Client: The site on this Streptomyces SseB protein N-terminal domain-containing protein mixes greasy patches, exposed strand edges and arginines. How can one chain cover the nonpolar surface while satisfying the polar groups?

The target is: MEQPRTALAERIAERRAGVGDPRALVGEMRRSVLLVPSVDGRLWSAHAGGVRWICAFTHEAALARFAEQRGMSERPLDYAALLGARIVDEIVPGLGEPAGLAVDIADEDGSMFFPPVAGIVPDEAAVDTGTTTGGGRGRGR

The starting minibinder, 89 residues long, is: LKGLSPEEKEKKLKILDKEAEELFKKLADPNISEEEYEKTWDRQNEVLSKIFGNPDVKPLPLEITADEFFEENGGDFTGYEPKKQIEIR

The two are predicted to dock like this:
């Protein structure tokens, strides 16, 4: 089975080394299938720095390191596979608070955080466009 | 943060969290230059990586399931595969 499981991790490593293109990094995130831990079908997140971070992983080994780090190795870990674009375009805007995407958080030297700003999340969910008119709903589906 | 007592770790995490918040405010400034945006994002990434490298970060699962979310969003499940498992042991 072919999957783009390492391309995003490679773009992350390049960006952390100061040589990667941020736009290419965002594009790769959007087309990557990410593994998101879940509890009874509810996706895992955590707050930090005023933002709610959906926590996702580039591949199963990265997810496994997260589980071991948090003492969750004694039973199978549930997760969902989601395209990054579905997370940032749809889940993030639906949370009703500033939210972004955190990738590979158990690998401190390989983590990447995609904040809720223009160019990463839709404008209605981006904090730097939070002065948009009071259309009231925040989404027009 | 490794090697610190629980009390020292908590203090350092609060400092890091406040710094991450300030960095996010800079990223959210609509007038930020491209150069400053990239530097600020790199710094935020460093700070958040340290925070999330701490296994004591409190989880906050979403209030509804992902199935429920996508069902309410028109029922398009493209690019979404629920109910997967990994065994770690």
């Amino acid at each position: 089975m072919e999957q783009p499981r390492t391309a995003l991790a490679e773009r992350i490593a390049e960006r952390r080394a100061g040589v990667g293109d941020p736009r290419a990094l965002v594009g790769e995130m959007r087309r990557s299938v990410l593994l998101v831990p879940s509890v009874d079908g509810r996706l895992w997140s955590a707050h930090a720095g005023g933002v709610r971070w959906i926590c996702a992983f580039t591949h199963e080994a990265a997810l496994a390191r997260f589980a071991e780090q948090r003492g969750m190795s004694e039973r199978p870990l549930d997760y969902a596979a989601l395209l990054g674009a579905r997370i940032v375009d749809e889940i993030v805007p639906g949370l009703g608070e500033p939210a972004g995407l955190a990738v590979d958080i158990a690998d401190e030297d390989g983590s990447m955080f995609f904040p809720p700003v223009a160019g990463i999340v839709p404008d209605e969910a981006a904090v730097d466009t939070g002065t948009t008119t009071g259309g009231g709903r925040g989404r027009g589906r | 943060l490794k090697g610190l007592s629980p009390e020292e770790k908590e203090k350092k995490l609060k400092i890091l969290d406040k710094e991450a918040e300030e960095l996010f405010k800079k990223l959210a400034d609509p007038n930020i230059s491209e150069e400053e945006y990239e530097k600020t994002w790199d710094r935020q990434n460093e700070v958040l990586s340290k925070i999330f490298g701490n296994p004591d970060v409190k989880p906050l699962p979403l209030e509804i399931t992902a199935d429920e979310f996508f069902e309410e969003n028109g029922g398009d499940f493209t690019g979404y595969e629920p109910k997967k498992q990994i065994e770690i042991r």

Consultant: We can explore that by comparing each trial with the running best, initially your starting design. All structures and outcomes here are computed, and none is confirmed by experiment. Swaps are always in the binder, and the residues they contact belong to the target.

Client: What about p.Ser49Asn, in helix 2? The serine hydrogen-bonds to target Arg16.

Consultant: Predicted affinity is essentially unchanged, so serine stays. Asparagine bonds instead to target Ser111 and the Glu108 backbone, perhaps an even exchange of polar partners.

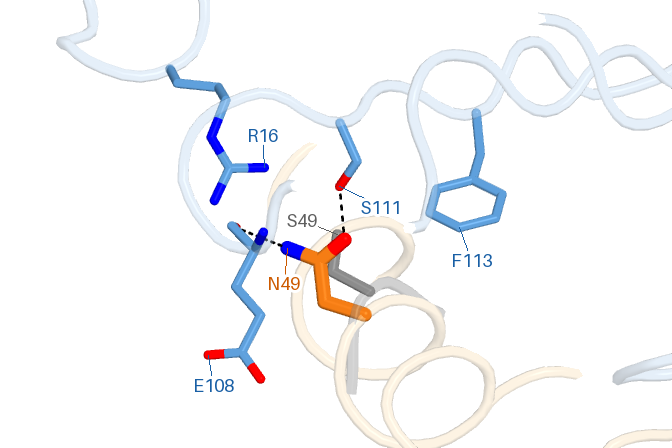
The p.Ser49Asn swap, with the old side chain gray, the new one orange, and target Arg16, Glu108, Ser111 and Phe113 blue. Dashes in these pictures mark polar contacts in a single prediction; the text follows the consensus of the predictions, so the two can differ.

Client: And p.Pro55Ala? This loop proline rests against target Gln69.

Consultant: It is predicted to be harmless, without earning a place. Alanine finds no consistent partner, but new contacts elsewhere, including a salt bridge from binder Glu63 to target Arg52, may compensate.

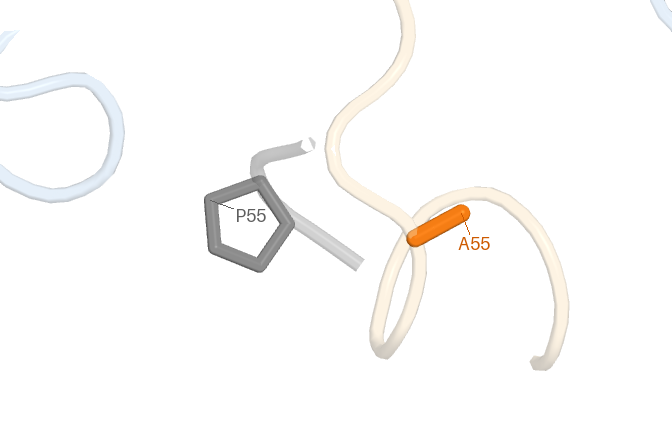
The p.Pro55Ala swap, with the old binder laid onto the new pose.

Client: Take p.Phe24Tyr/p.Ala28Gly/p.Lys58His/p.Tyr80Met. In helix 1, Phe24 covers target Val51, Pro115, Pro116, Val117 and Val127, and Ala28 meets Val127. In the loops, Lys58 grazes Ser45 and Ala46, while Tyr80 touches Leu82.

Consultant: The modelled interface deteriorates, and the set is dropped. Tyr24 loses target Pro116 and Val117, Gly28 loses Val127, His58 only brushes Arg70, and Met80 adds Ala80. Backbone bonds to target Ala81 and Leu83 also disappear. Thinner nonpolar coverage may contribute, but no single swap can be blamed.

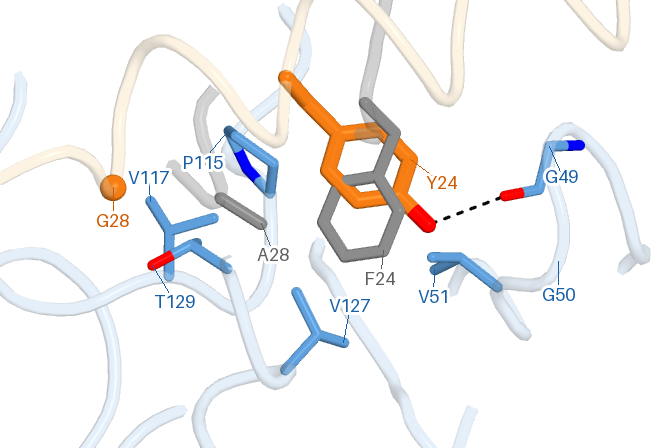
The p.Phe24Tyr/p.Ala28Gly swaps beside target Val51, Pro115, Val117 and Val127.

Client: Does p.Ser49Ala matter, given that it removes the hydroxyl near target Arg16?

Consultant: Predicted binding holds steady, and serine remains. Alanine merely skims target Glu108, Ser111 and Phe113, suggesting that the Arg16 bond is dispensable.

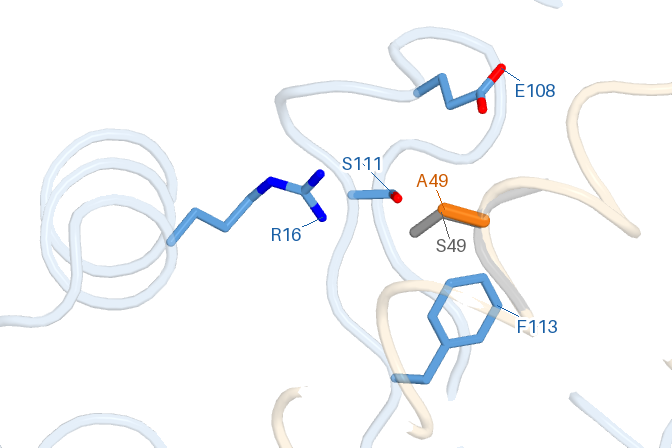
The p.Ser49Ala swap with target Arg16, Glu108, Ser111 and Phe113.

Client: How about p.Pro59His/p.Pro61Lys/p.Leu62Ile/p.Ile86Leu? In the loop, Pro59 touches target Trp44, Pro61 meets Val39 and Arg52, and Leu62 contacts Leu43 and Leu95. Strand residue Ile86 lies against Glu60, Leu63, Leu77 and Tyr79.

Consultant: The combination is computed to be neutral and is not kept. His59 and Lys61 make little contact, Ile62 shifts to target Ala46 and Arg70, and Leu86 retains the backbone pairing with Leu77. The loop loses backbone bonds, so the contacts do not readily explain this tolerance.

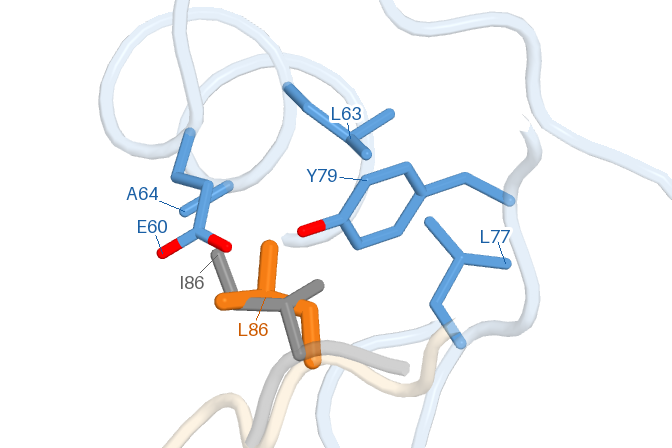
The p.Ile86Leu swap among target Glu60, Leu63, Ala64, Leu77 and Tyr79.

Client: What does p.Leu60Ser do? This loop leucine leans on target His47 and Arg52, and its backbone bonds to Ser45 and Arg52.

Consultant: It is predicted to boost binding, and Ser60 joins the running best. Serine keeps only the backbone pairing with target Ser45. A small polar side chain may let the loop settle more comfortably along the target strand, although its own contacts do not explain the gain.

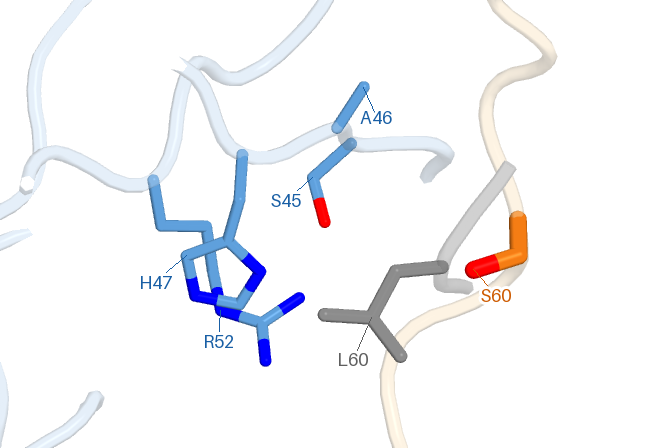
The p.Leu60Ser swap beside target Ser45, Ala46, His47 and Arg52.

Client: Consider p.Leu48Val/p.Leu62Tyr/p.Glu63Pro/p.Tyr80Leu. Leu48, in helix 2, contacts target Trp53 and Phe113. Leu62 meets Leu43, Arg52 and Leu95, the Glu63 backbone bonds to Arg42, and Tyr80 touches Leu82.

Consultant: Predicted affinity decreases, so the running best stands. Val48 and Pro63 keep their partners. Tyr62 bonds to the target Leu95 backbone but gives up packing against Leu43, and Leu80 leaves Leu82. Binder Phe24 also loses much of its patch. Poorer hydrophobic fit is plausible, though its source is unresolved.

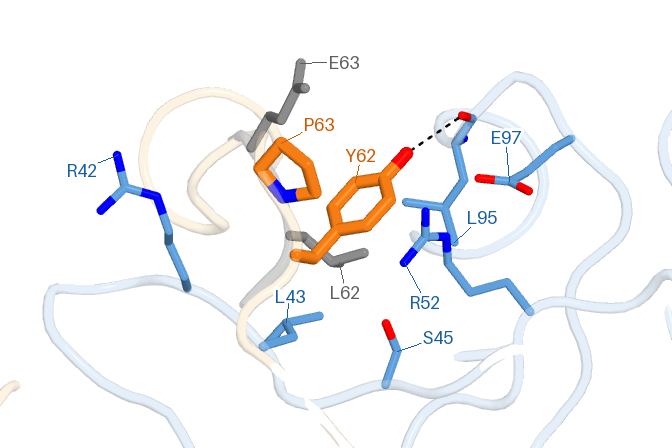
The p.Leu62Tyr/p.Glu63Pro swaps with target Arg42, Leu43, Arg52 and Leu95.

Client: And p.Lys25Leu, in helix 1? The lysine's backbone bonds to target Thr129.

Consultant: The modelled interface is about as good as before, and lysine stays. Leucine preserves that bond, which needs no particular side chain, and its added packing against Thr129 apparently counts for little.

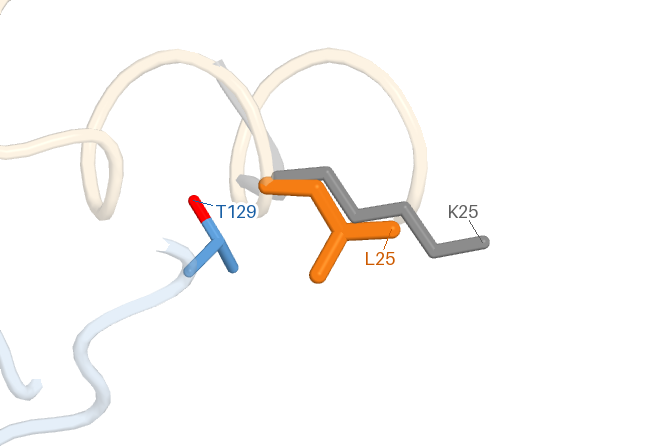
The p.Lys25Leu swap next to target Thr129.

Client: What happens with p.Gly79Ala? This loop glycine pairs backbone to backbone with target Leu83.

Consultant: The swap is computed to be unfavorable and is discarded. Alanine only grazes target Ala81, the Leu83 pairing goes, and binder Thr78 loses its bond to target Arg86. Glycine may permit a loop shape that an added methyl group disturbs.

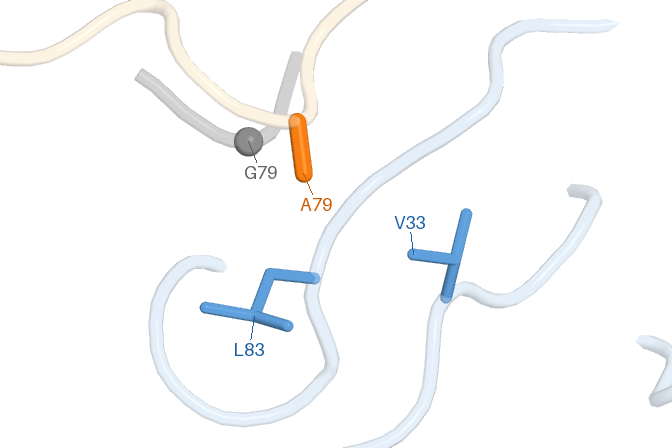
The p.Gly79Ala swap near target Val33 and Leu83.

Client: How does p.Glu38Asp fare? The helix 2 glutamate sits against target Pro22.

Consultant: There is no appreciable change in predicted affinity, so glutamate remains. Aspartate keeps Pro22 and forms a salt bridge with target Arg23, but also approaches the like-charged Asp21. Attraction and repulsion may cancel.

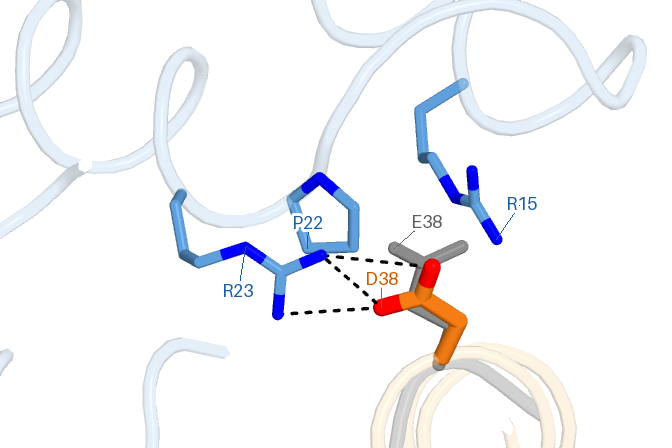
The p.Glu38Asp swap with target Arg15, Pro22 and Arg23.

Client: And p.Glu21Gln, where helix 1 touches target Gly49?

Consultant: It is predicted to be harmless but is not adopted. Glutamine makes the same contact, so the negative charge seems unnecessary.

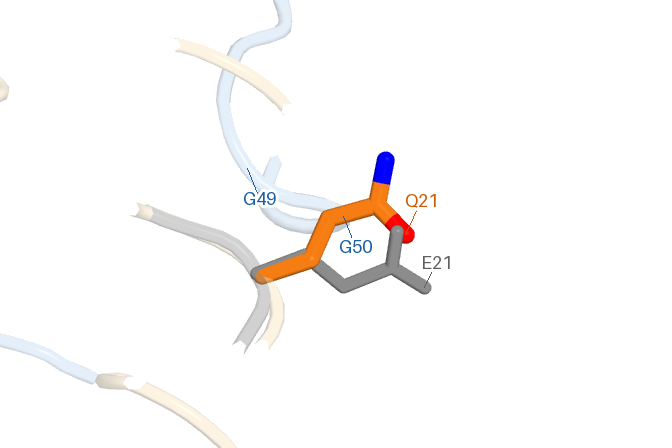
The p.Glu21Gln swap beside target Gly49 and Gly50.

Client: What about p.Leu48Thr? The leucine lies against the rings of target Trp53 and Phe113.

Consultant: This is predicted to diminish binding, and leucine stays. Threonine still reaches both rings, while binder Glu21 and Phe24 lose contacts. A shorter, beta-branched side chain probably fills this aromatic patch less well and suits a helix less. That also fits the earlier set containing Val48.

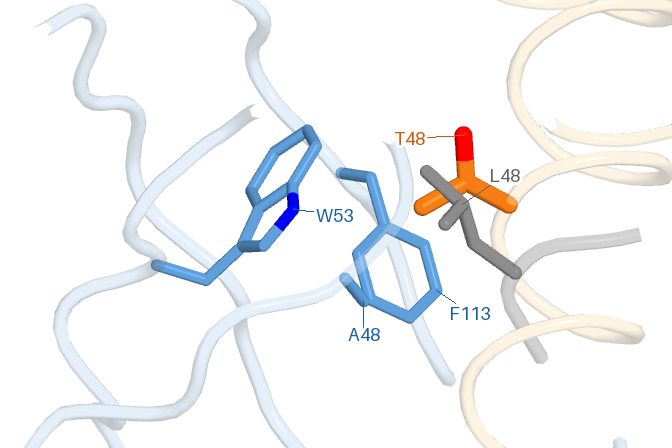
The p.Leu48Thr swap against target Ala48, Trp53 and Phe113.

Client: Take p.Phe52Trp/p.Val57Leu/p.Glu63Asp/p.Arg89Leu. Phe52, in helix 2, nestles among target Ala46, Ala48, Trp53, Ile105 and Phe113. Its backbone and that of Val57 bond to Arg70, the Glu63 backbone bonds to Arg42, and terminal Arg89 brushes Ser73.

Consultant: Together they are predicted to be harmful, and none is retained. Those backbone bonds survive and Leu89 skims target Glu68, but Trp52 loses Ala48, Trp53 and Phe113. The larger ring may fit the pocket poorly, though this trial does not isolate it.

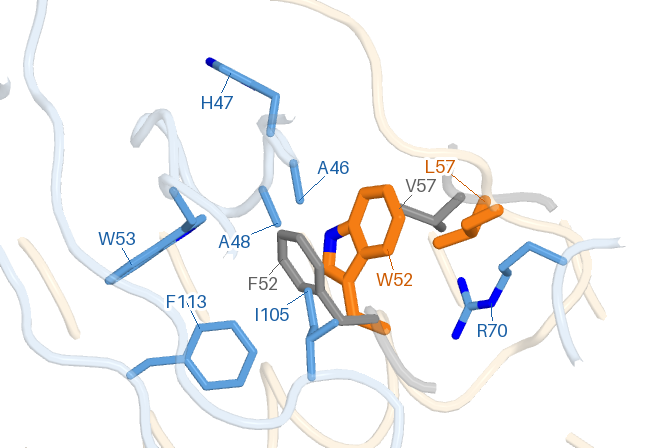
The p.Phe52Trp/p.Val57Leu swaps with target Ala46, Trp53, Arg70, Ile105 and Phe113.

Client: What of p.Asn45Thr/p.Ser60Arg/p.Ile64Met/p.Gln85Leu? Asn45, in helix 2, touches target Met112 and bonds to the Ser111 and Phe113 backbones. Ser60 pairs with Ser45, loop residue Ile64 grazes Arg42, and strand residue Gln85 meets Pro76 and bonds to Asp78.

Consultant: The modelled interface deteriorates, leaving the running best in place. Thr45 touches target Arg16 and Met112 without asparagine's hydrogen bonds, and Leu85 loses Pro76 and Asp78. Arg60 and Met64 match their predecessors' contacts. Lost polar pairing is a likely cost, but the swaps cannot be separated.

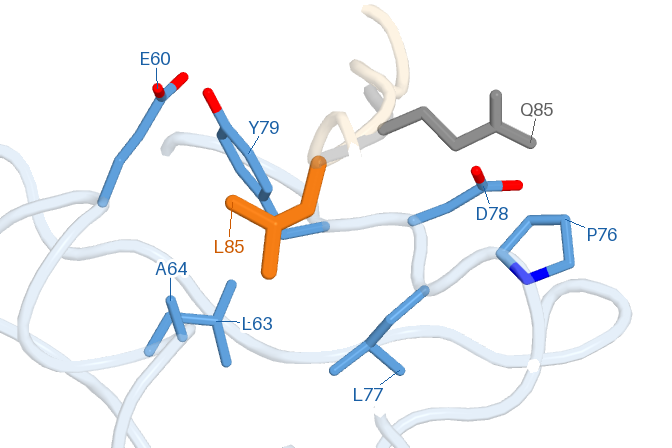
The p.Gln85Leu swap near target Pro76, Leu77, Asp78 and Tyr79.

Client: How about p.Gly53Ala/p.Ile64Lys/p.Ala66Val/p.Ile88Val? Gly53, ending helix 2, skims target Gln69, Ile105 and Glu108, and Ile64 grazes Arg42. Ala66, in helix 3, pairs with Gly41 and touches Leu43. Ile88, in the tail, contacts Ala64, Ala67, Glu68 and Ser73.

Consultant: Predicted affinity increases, and all four enter the running best. Ala53 rests on target Glu108, Lys64 stays peripheral, Val66 keeps alanine's partners, and Val88 retains only Ser73. Alanine may steady helix 2, or Val66 may fit more snugly, but neither is isolated. Binder Gly79 loses its pairing with target Leu83, so that bond appears nonessential.

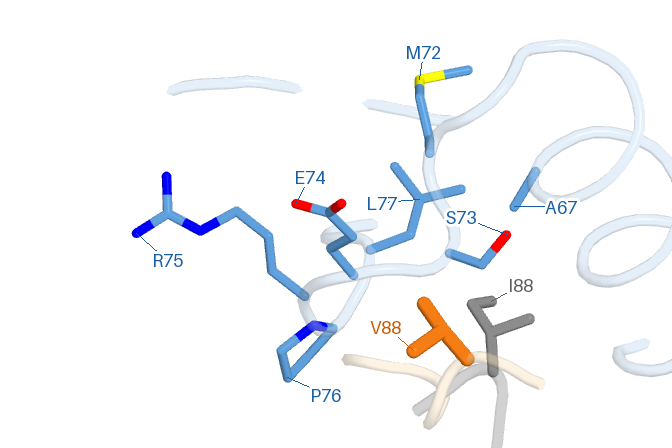
The p.Ile88Val swap with target Ala67, Met72, Ser73 and Leu77.

Client: And p.Glu21Thr? The glutamate still touches target Gly49.

Consultant: It is computed to be neutral, so glutamate stays. Threonine keeps the contact, as glutamine does, suggesting a tolerant position.

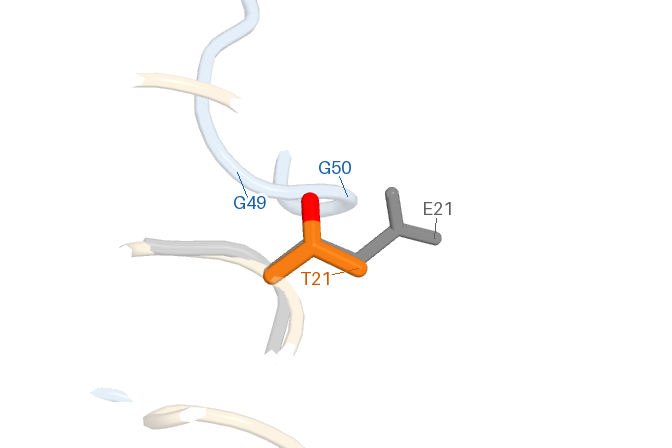
The p.Glu21Thr swap beside target Gly49 and Gly50.

Client: What does the reversal p.Val88Ile show? Valine contacts only target Ser73.

Consultant: Predicted binding is much the same, and valine remains. Isoleucine regains target Ala64, Ala67 and Glu68 to no evident benefit. The earlier gain therefore probably comes from among the other three swaps.

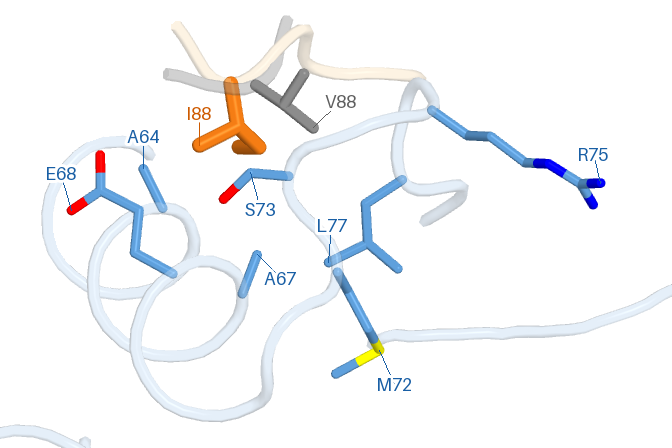
The p.Val88Ile swap among target Ala64, Ala67, Glu68 and Ser73.

Client: Consider p.Glu38Gln/p.Leu62Val/p.Val66Ala/p.Asp76Asn. Glu38 touches target Pro22, Leu62 meets Leu43, Arg52 and Leu95, and Val66 contacts Gly41 and Leu43. The backbone of loop residue Asp76 bonds to Arg86.

Consultant: The set is computed to be unfavorable and is left out. Every position keeps its partners, and Val62 adds target Arg42, so the contacts offer no clear explanation. Smaller side chains at binder positions 62 and 66 might cover target Leu43 less fully.

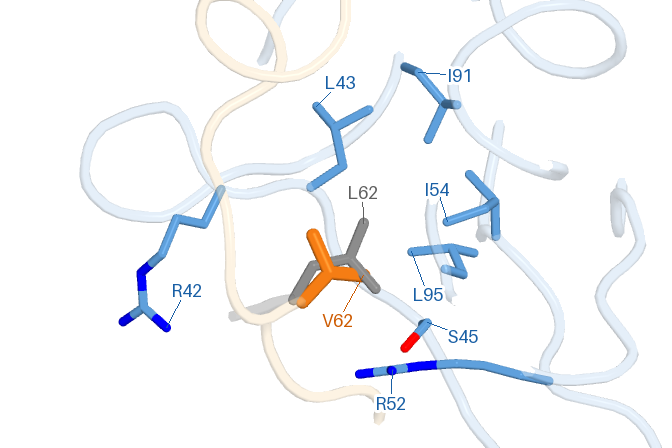
The p.Leu62Val swap with target Arg42, Leu43, Arg52 and Leu95.

Client: Which design comes out on top?

Consultant: The one carrying p.Gly53Ala/p.Leu60Ser/p.Ile64Lys/p.Ala66Val/p.Ile88Val. Its modelled interface is far better than the starting one and is predicted with confidence.

Its sequence is: LKGLSPEEKEKKLKILDKEAEELFKKLADPNISEEEYEKTWDRQNEVLSKIFANPDVKPSPLEKTVDEFFEENGGDFTGYEPKKQIEVR

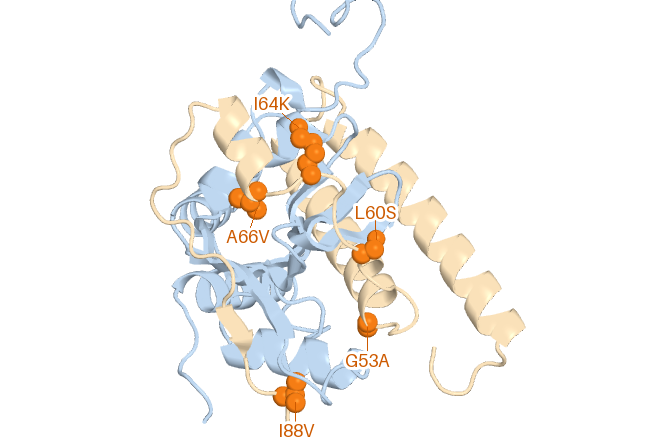
The whole final complex, with the target pale blue, the binder pale orange and side chains that differ from the start as orange spheres.

Client: So what does this target want from a binder?

Consultant: The predictions favor well-fitted hydrophobic anchors. Binder Phe24 covers the patch around target Val51 and Pro115, while binder Leu48 and Phe52 share target Trp53 and Phe113. Binder Leu62 and Val66 cover target Leu43. Binder Trp41, Phe69 and Phe70 also make extensive contact, though no swap tests them.

Around these, the models favor backbone pairing with target Leu43, Ser45, Leu77 and Tyr79, and hydrogen-bonding amides at binder positions 45 and 85. They prefer serine to leucine at binder position 60 and glycine to alanine at 79, with Ala53, Lys64 and Val66 supported only as a group. Binder positions 21, 25, 38, 49, 55 and 88 tolerate the single swaps tried.

The clearest things to avoid are threonine at binder position 48 and alanine at 79. Combined swaps also caution, less firmly, against enlarging the rings at 24 and 52, trimming 62 and 66 together, or removing the amides at 45 and 85.